The target, a core-binding (CB) domain-containing protein from unclassified Gammaproteobacteria, possibly one domain of it: MQQTEAAICEGRHFKTVESRKHTLQETIDRYLKFVLPSKKPNSQKDQSKQLKWWERSIGYLSLADVTPAIIAEQRDKLSQGKTPKGNDRTPATVNRYLAILSHLFTLSVKEWGWAYENPVLKVTRLL

The starting design, an 81-residue minibinder: SLLSPEEEKRIKEYIKKNFGFRNVKFLQSEKDVEKVKDKDLIIAKGFKDEKTDKPYPVMEDKDGNKYNLPYKLFTLYKSLQ

Folding the sequences together gives this model.
Amino acid sequence: MQQTEAAICEGRHFKTVESRKHTLQETIDRYLKFVLPSKKPNSQKDQSKQLKWWERSIGYLSLADVTPAIIAEQRDKLSQGKTPKGNDRTPATVNRYLAILSHLFTLSVKEWGWAYENPVLKVTRLL
Amino acid sequence: SLLSPEEEKRIKEYIKKNFGFRNVKFLQSEKDVEKVKDKDLIIAKGFKDEKTDKPYPVMEDKDGNKYNLPYKLFTLYKSLQ
Repeated sequence: MQQTEAAICEGRHFKTVESRKHTLQETIDRYLKFVLPSKKPNSQKDQSKQLKWWERSIGYLSLADVTPAIIAEQRDKLSQGKTPKGNDRTPATVNRYLAILSHLFTLSVKEWGWAYENPVLKVTRLL
Repeated sequence: SLLSPEEEKRIKEYIKKNFGFRNVKFLQSEKDVEKVKDKDLIIAKGFKDEKTDKPYPVMEDKDGNKYNLPYKLFTLYKSLQ
């Protein structure tokens, strides 16, 4: 039996409301606690640093407010800034920051029900 | 209280100017959180205070009333849910 259009729209509404109940910081904290420990040690170190950067930058936003435009602005800021050692970031490094955020949003949509869609998928990678 | 009168005034003006929210209730203590713990609040807007680097979700109840929760009080509110 297929869902009616009213039921589909109602489902989208509930998921959109849920994304206003959680901040990106809260979602990152969940990822750090329950997802990151299953990864290889070097991945844990790198991805923790990347997620903490996102948390400091835009962690105060609700998941609903983490839009593709805001993510693209942060991508450009990350690309133009320096590492703590004063080095330029490579496009590959910036793309890894996007990749971990994308995985966090995929889990938020598919497993946690905290987000309606993954906004990182709409953001162009650097080449 | 978590915010000085000067901080509260500056942040209240920022919220009004940038989000158009008037009459935002500022939560300052754990006792203030107890008063809203049973409300089903959503995040209307979040921002970071440029001067202090502190984050603030401005939350909203079902009637559209707005509440500014310093992040420490936001995490307390979430823990009571």

The site on the target combines helical residues (Val17, Arg20, Lys21, Gln25, Glu26, Arg56, Asp65) with loop residues (His22, Thr23, Tyr60, Leu61, Ser62). The binder meets it with its first strand, its third helix and the loop residue Asp40, which forms a salt bridge with target Lys21.

All structures and binding changes here are computed predictions, not observations. Each mutant is made from and compared with the template, the best design so far.

## Mutant 1: I43E

Binder Ile43, in the first strand, makes a backbone-to-backbone hydrogen bond with target Arg20 and packs against Arg20, His22, Thr23 and Ser62. Does binding survive I43E intact?

Prediction: No, it weakens greatly.

No reliable bound arrangement emerges. Glutamate probably puts a charge where close packing limits its access to water. The template keeps Ile43.

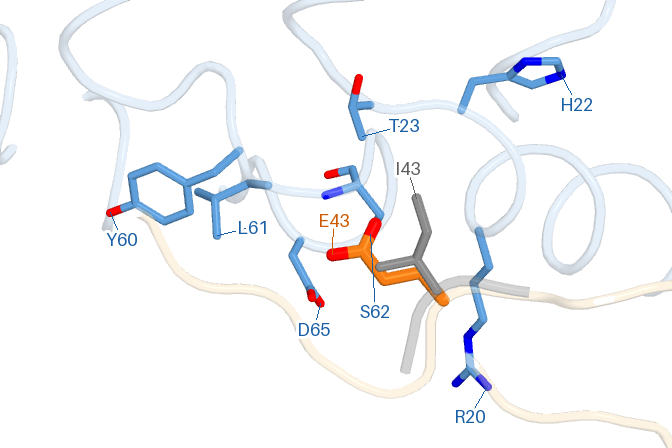
I43E laid onto the template's pose near target Arg20, His22, Thr23 and Ser62, with the old side chain gray, the new one orange and target residues blue. Here and below, any dashes link polar atoms that lie close in one sampled model; the text goes by what most predictions agree on, which may be fewer bonds.

## Mutant 2: K78W

Binder Lys78, in the third helix, forms a salt bridge with target Glu26 and hydrogen bonds with His22 and the Lys21 backbone. Is K78W likely to make the binder stickier?

Prediction: No, likely far less sticky.

The complex becomes too uncertain to assign contacts. A rigid, neutral ring cannot form the salt bridge and may crowd this polar spot. Lys78 stays.

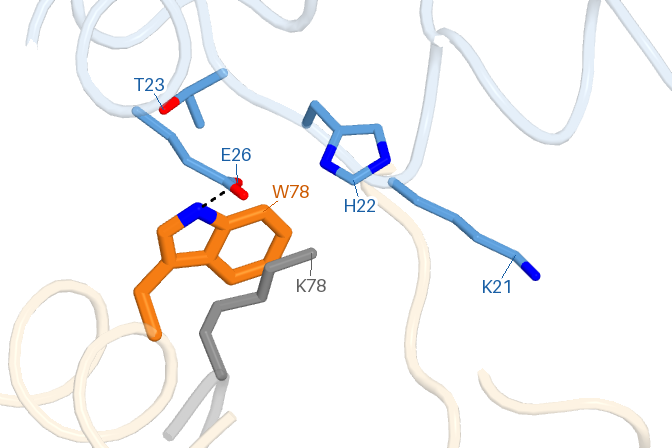
K78W with target Lys21, His22, Thr23 and Glu26.

## Mutant 3: F74Y

Binder Phe74, one helical turn earlier, rests against target Thr23. Does F74Y improve or worsen binding?

Prediction: It improves it.

Tyrosine keeps that packing and adds a hydrogen bond to target Glu26. The gain plausibly comes from its hydroxyl reaching a carboxylate while the ring continues its old job. F74Y enters the template.

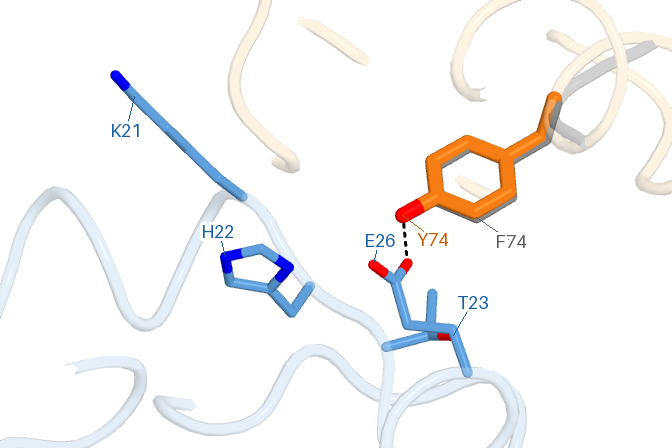
F74Y with target Lys21, His22, Thr23 and Glu26.

## Mutant 4: F47W

Binder Phe47, in the first strand, only grazes target Tyr60. Is complex formation favoured or disfavoured by F47W?

Prediction: Favoured.

Tryptophan's contact with Tyr60 is just as marginal, so the contacts do not explain the gain. F47W is carried forward alongside F74Y.

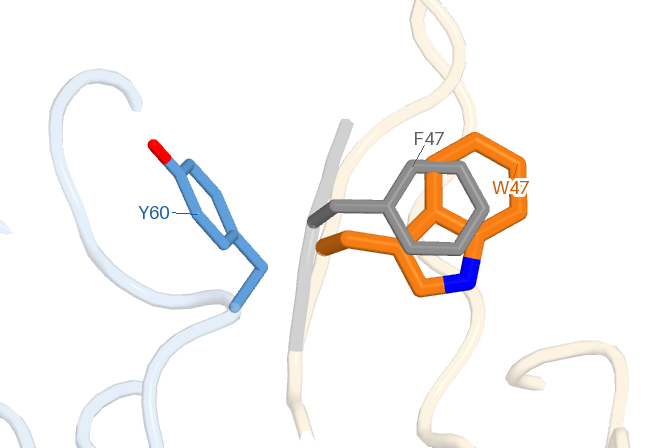
F47W with target Tyr60.

## Mutant 5: I43Q

Binder Ile43 pairs its backbone with target Arg20 and packs against Arg20, His22, Thr23 and Ser62. Would you estimate that I43Q improves, impairs or maintains binding?

Prediction: It likely impairs it.

Glutamine keeps the backbone pairing and adds hydrogen bonds to Arg20 and the backbones of target Tyr60 and Ser62, but packs only on Ser62. Binder Ala44, Gly46 and Tyr71 gain hydrogen bonds to target Arg20, Asp65 and Gln25, respectively. Meanwhile, Tyr71 loses target Thr23, and binder Lys48 loses its bond to the target's Arg56 backbone. The new polar contacts apparently cannot repay the lost nonpolar fit. The template is unchanged.

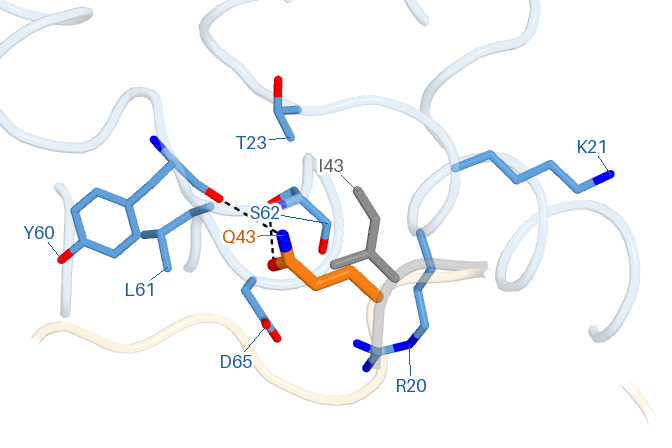
I43Q with target Arg20, Thr23, Tyr60 and Ser62.

## Mutant 6: K78H

Binder Lys78 bonds to target Glu26, His22 and the Lys21 backbone. What is the expected effect of K78H on binding?

Prediction: It is expected to diminish binding sharply.

Histidine keeps the bond to the Lys21 backbone and packs on Lys21 and Glu26, but the salt bridge and His22 bond disappear. Binder Tyr71 also loses target Thr23, although binder Ile43 and Tyr74 pick up contacts. Histidine is shorter than lysine and mostly neutral, so both failures here suggest a need for a flexible, positive side chain. Lys78 remains.

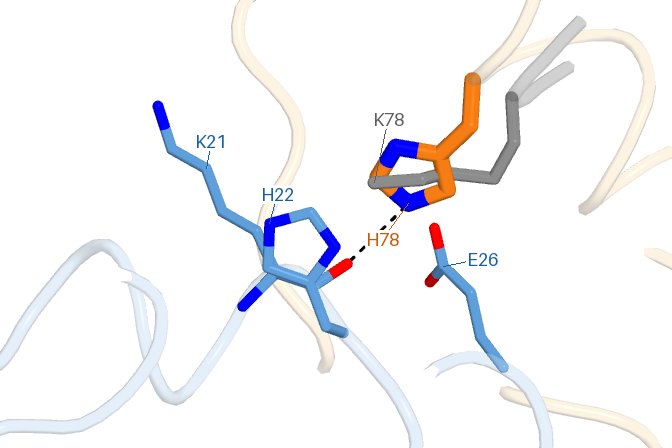
K78H with target Lys21, His22 and Glu26.

## Mutant 7: P57Y

Binder Pro57, in the second strand, has no lasting contact with the target. Does binding survive P57Y intact?

Prediction: Yes, and it improves greatly.

Tyrosine packs against target Thr23 and Tyr60 and hydrogen bonds to the Tyr60 backbone. Its neighbours adjust: binder Ile43 gives up target His22 and Thr23, while binder Tyr71 switches its hydrogen bond from Thr23 to Gln25. Binder Ala44 gains a backbone bond to target Arg20, and binder Tyr74 now packs on target Glu26.

The ring probably fills space that proline could not reach, and restoring a backbone NH may also suit the strand. P57Y joins the template.

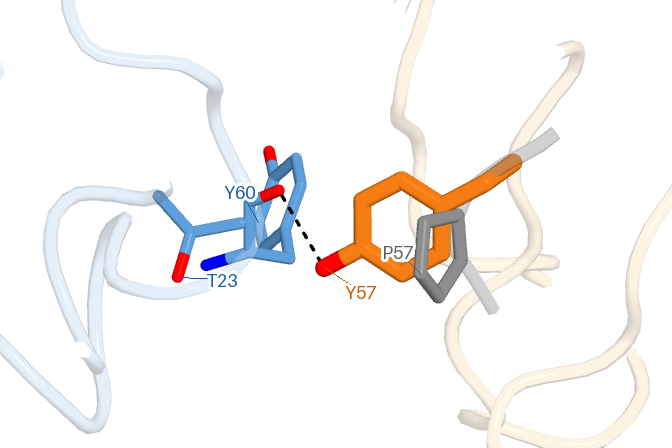
P57Y with target Thr23 and Tyr60.

## Mutant 8: D63N

Binder Asp63 lies in a loop, without steady target contacts. Is D63N likely to make the binder stickier?

Prediction: No, binding is likely about unchanged.

Asparagine finds no lasting partner either, so this charge seems to matter little to the interface. Asp63 is retained.

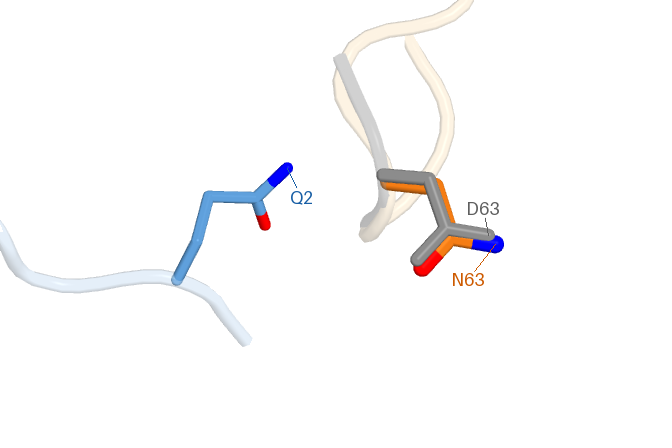
D63N with target Gln2.

## Mutant 9: I43V

In the current template, binder Ile43 hydrogen bonds to target Arg20 through its backbone and packs on Arg20 and Ser62. Does I43V improve or worsen binding?

Prediction: It worsens it.

Valine preserves the hydrogen bonds and the Ser62 contact but no longer packs on Arg20. It is one carbon smaller, which suggests that size matters here as well as nonpolar character. Ile43 stays.

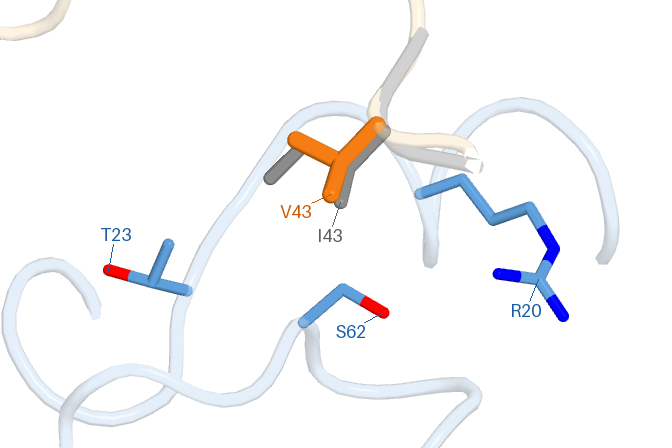
I43V with target Arg20, Thr23 and Ser62.

## Mutant 10: Y57F

Binder Tyr57 lies against target Thr23 and Tyr60 and hydrogen bonds to the Tyr60 backbone. Is complex formation favoured or disfavoured by Y57F?

Prediction: Neither; formation is essentially unaffected.

Phenylalanine keeps only the Thr23 packing. Binder Pro55 also loses its contact with Tyr60, and binder Ala44 its bond to target Arg20. Since these losses cost so little, the advantage over proline probably owes more to the ring than to the hydroxyl. The template keeps Tyr57.

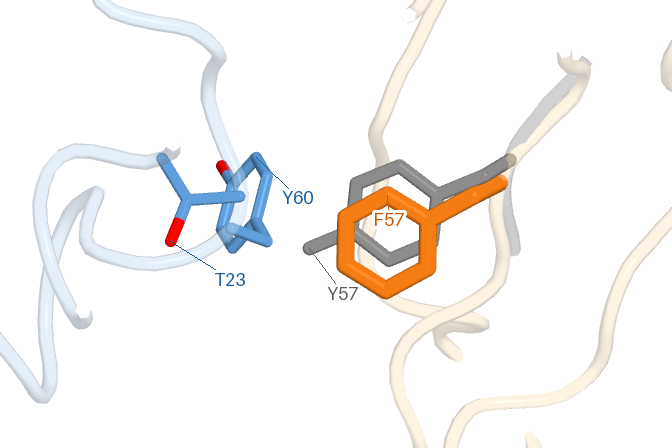
Y57F with target Thr23 and Tyr60.

## Mutant 11: I43E

With Tyr57 now in the binder, Ile43 packs on target Arg20 and Ser62 and bonds to Arg20 through its backbone. Would you estimate that I43E improves, impairs or maintains binding in this setting?

Prediction: It likely impairs it severely.

Again, no dependable complex forms in the model. Although Arg20 is positive, the position seems to need packing more than an opposite charge, and nearby target Asp65 may repel glutamate. The mutation is dropped.

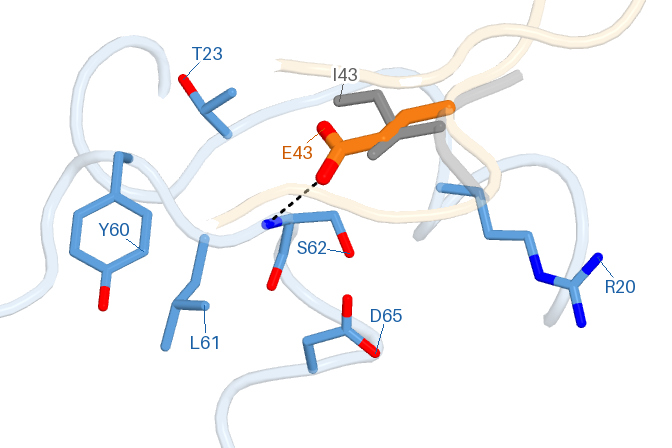
I43E with target Arg20, Thr23, Ser62 and Asp65.

## Mutant 12: D61N

Binder Asp61, in the second strand, makes no persistent target contact. What is the expected effect of D61N on binding?

Prediction: It is expected to have essentially no effect.

The asparagine's backbone forms a hydrogen bond with target Arg12. That bond lies outside the main site and may be too exposed to water to add much. Asp61 remains.

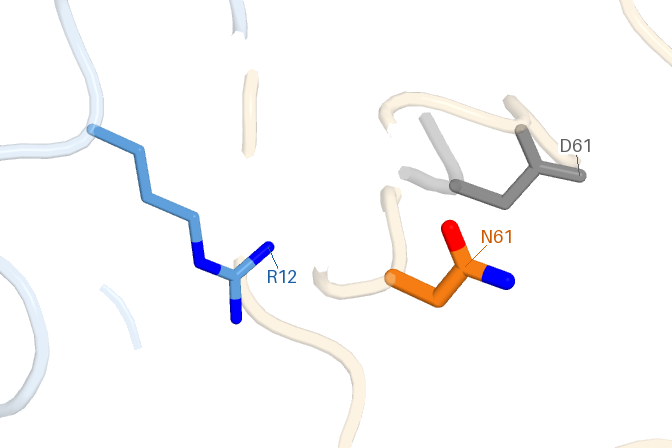
D61N with target Arg12.

## Mutant 13: D61E

The next mutation lengthens the same unengaged binder residue, Asp61, while keeping its charge. Does binding survive D61E intact?

Prediction: Yes, about intact.

Glutamate makes no steady contact either. With asparagine also tolerated, this position appears to contribute little. The template is unchanged.

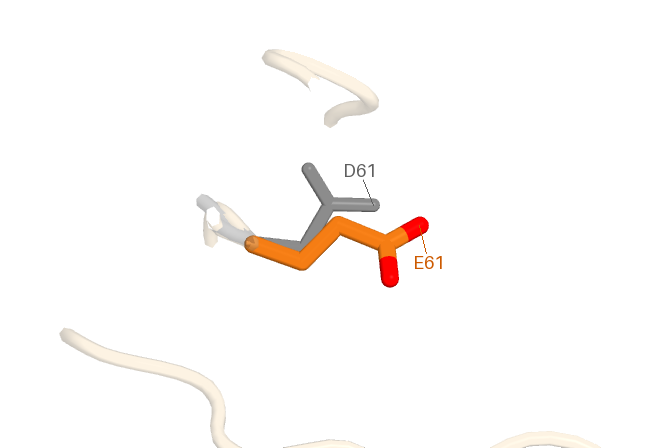
D61E, with no target residue close enough to draw.

## Mutant 14: I43S

Binder Ile43 holds target Arg20 by backbone bonds and packing, and also rests on Ser62. Is I43S likely to make the binder stickier?

Prediction: No, likely much less sticky.

The binder has no convincing placement on the target. Serine is both small and polar, so it may combine the shortcomings of valine and glutamine. Ile43 is kept.

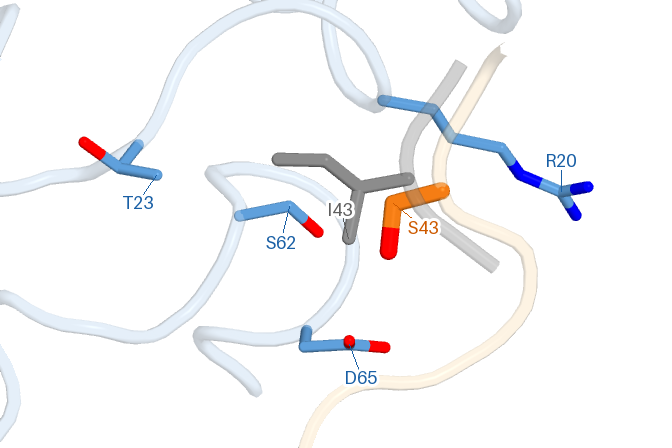
I43S with target Arg20, Thr23, Ser62 and Asp65.

## Mutant 15: G46S

Binder Gly46, in the first strand, just brushes target Tyr60 and Leu61. Does G46S improve or worsen binding?

Prediction: Neither; it looks neutral.

Serine packs on Tyr60 and hydrogen bonds to its backbone. However, binder Tyr57 loses its own bond to that backbone and its packing on target Thr23, so gains and losses may cancel. Gly46 stays.

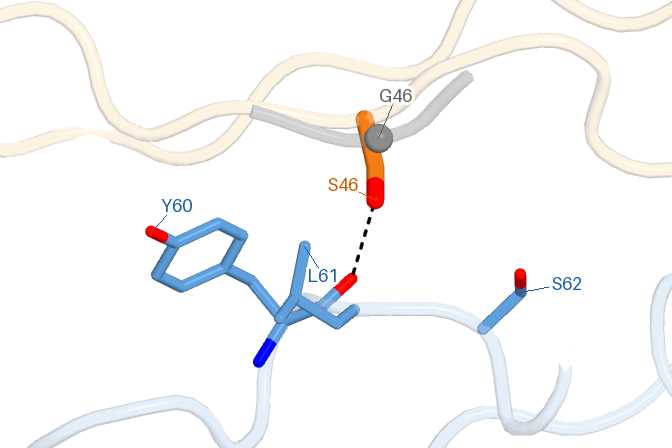
G46S with target Tyr60, Leu61 and Ser62.

## Mutant 16: L41M

Binder Leu41, in the loop before the first strand, makes only glancing contact with target Lys21. Is complex formation favoured or disfavoured by L41M?

Prediction: Neither; formation is about the same.

Methionine is equally peripheral, which probably explains the tolerance. Binder Ile43 and Ala44 each lose a backbone bond to target Arg20, though Ile43's backbone-to-backbone pairing persists. Leu41 is retained.

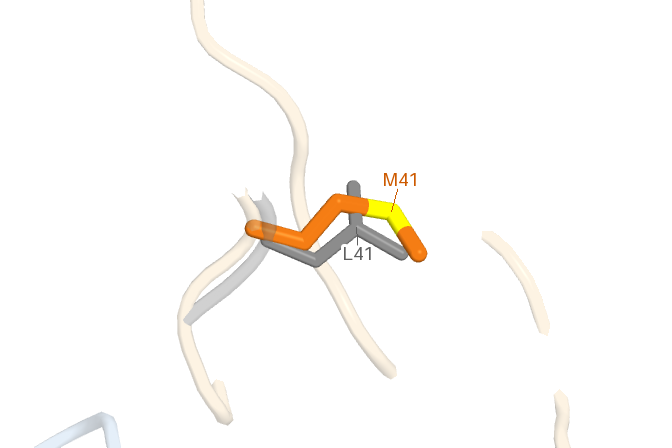
L41M, with no target residue near enough to show.

## What the target wants

The best design carries F74Y, F47W and P57Y. It is predicted to bind far better than the start, with a confidently modelled interface.

Its sequence: SLLSPEEEKRIKEYIKKNFGFRNVKFLQSEKDVEKVKDKDLIIAKGWKDEKTDKPYYVMEDKDGNKYNLPYKLYTLYKSLQ

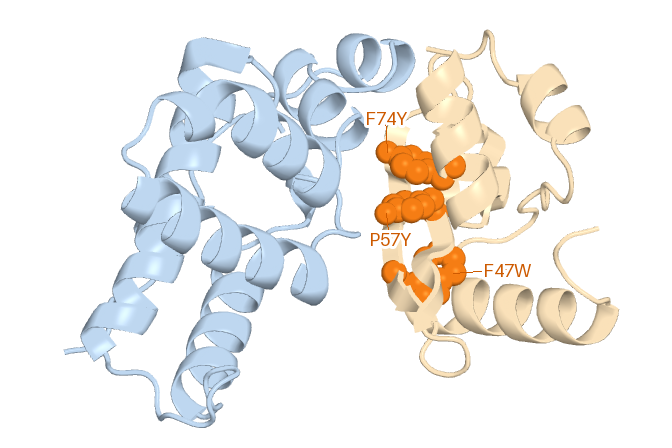
The final complex, with the target pale blue, the binder pale orange and side chains that differ from the start as orange spheres.

The predictions favour a first strand paired with target Arg20, with a full-sized nonpolar side chain at binder position 43, where isoleucine beats every replacement tried. They favour a long, positive lysine at 78 and a tyrosine at 74, both engaging target Glu26. Position 57 wants an aromatic ring against target Thr23, with the hydroxyl optional. Tryptophan is preferred over phenylalanine at 47, for unclear reasons.

Supporting contacts, not tested directly, come from binder Asp40 on target Lys21, Ile42 on Arg20 and Lys21, Ala44 on Arg20, Lys48 and Pro55 on Tyr60, and Tyr71 on Gln25.

The predictions argue against acidic, polar or smaller residues at binder position 43 and against rings at 78. The modest changes tried at 41, 46, 61 and 63 offer little, and extra hydrogen bonds bring no predicted gain when they displace existing packing.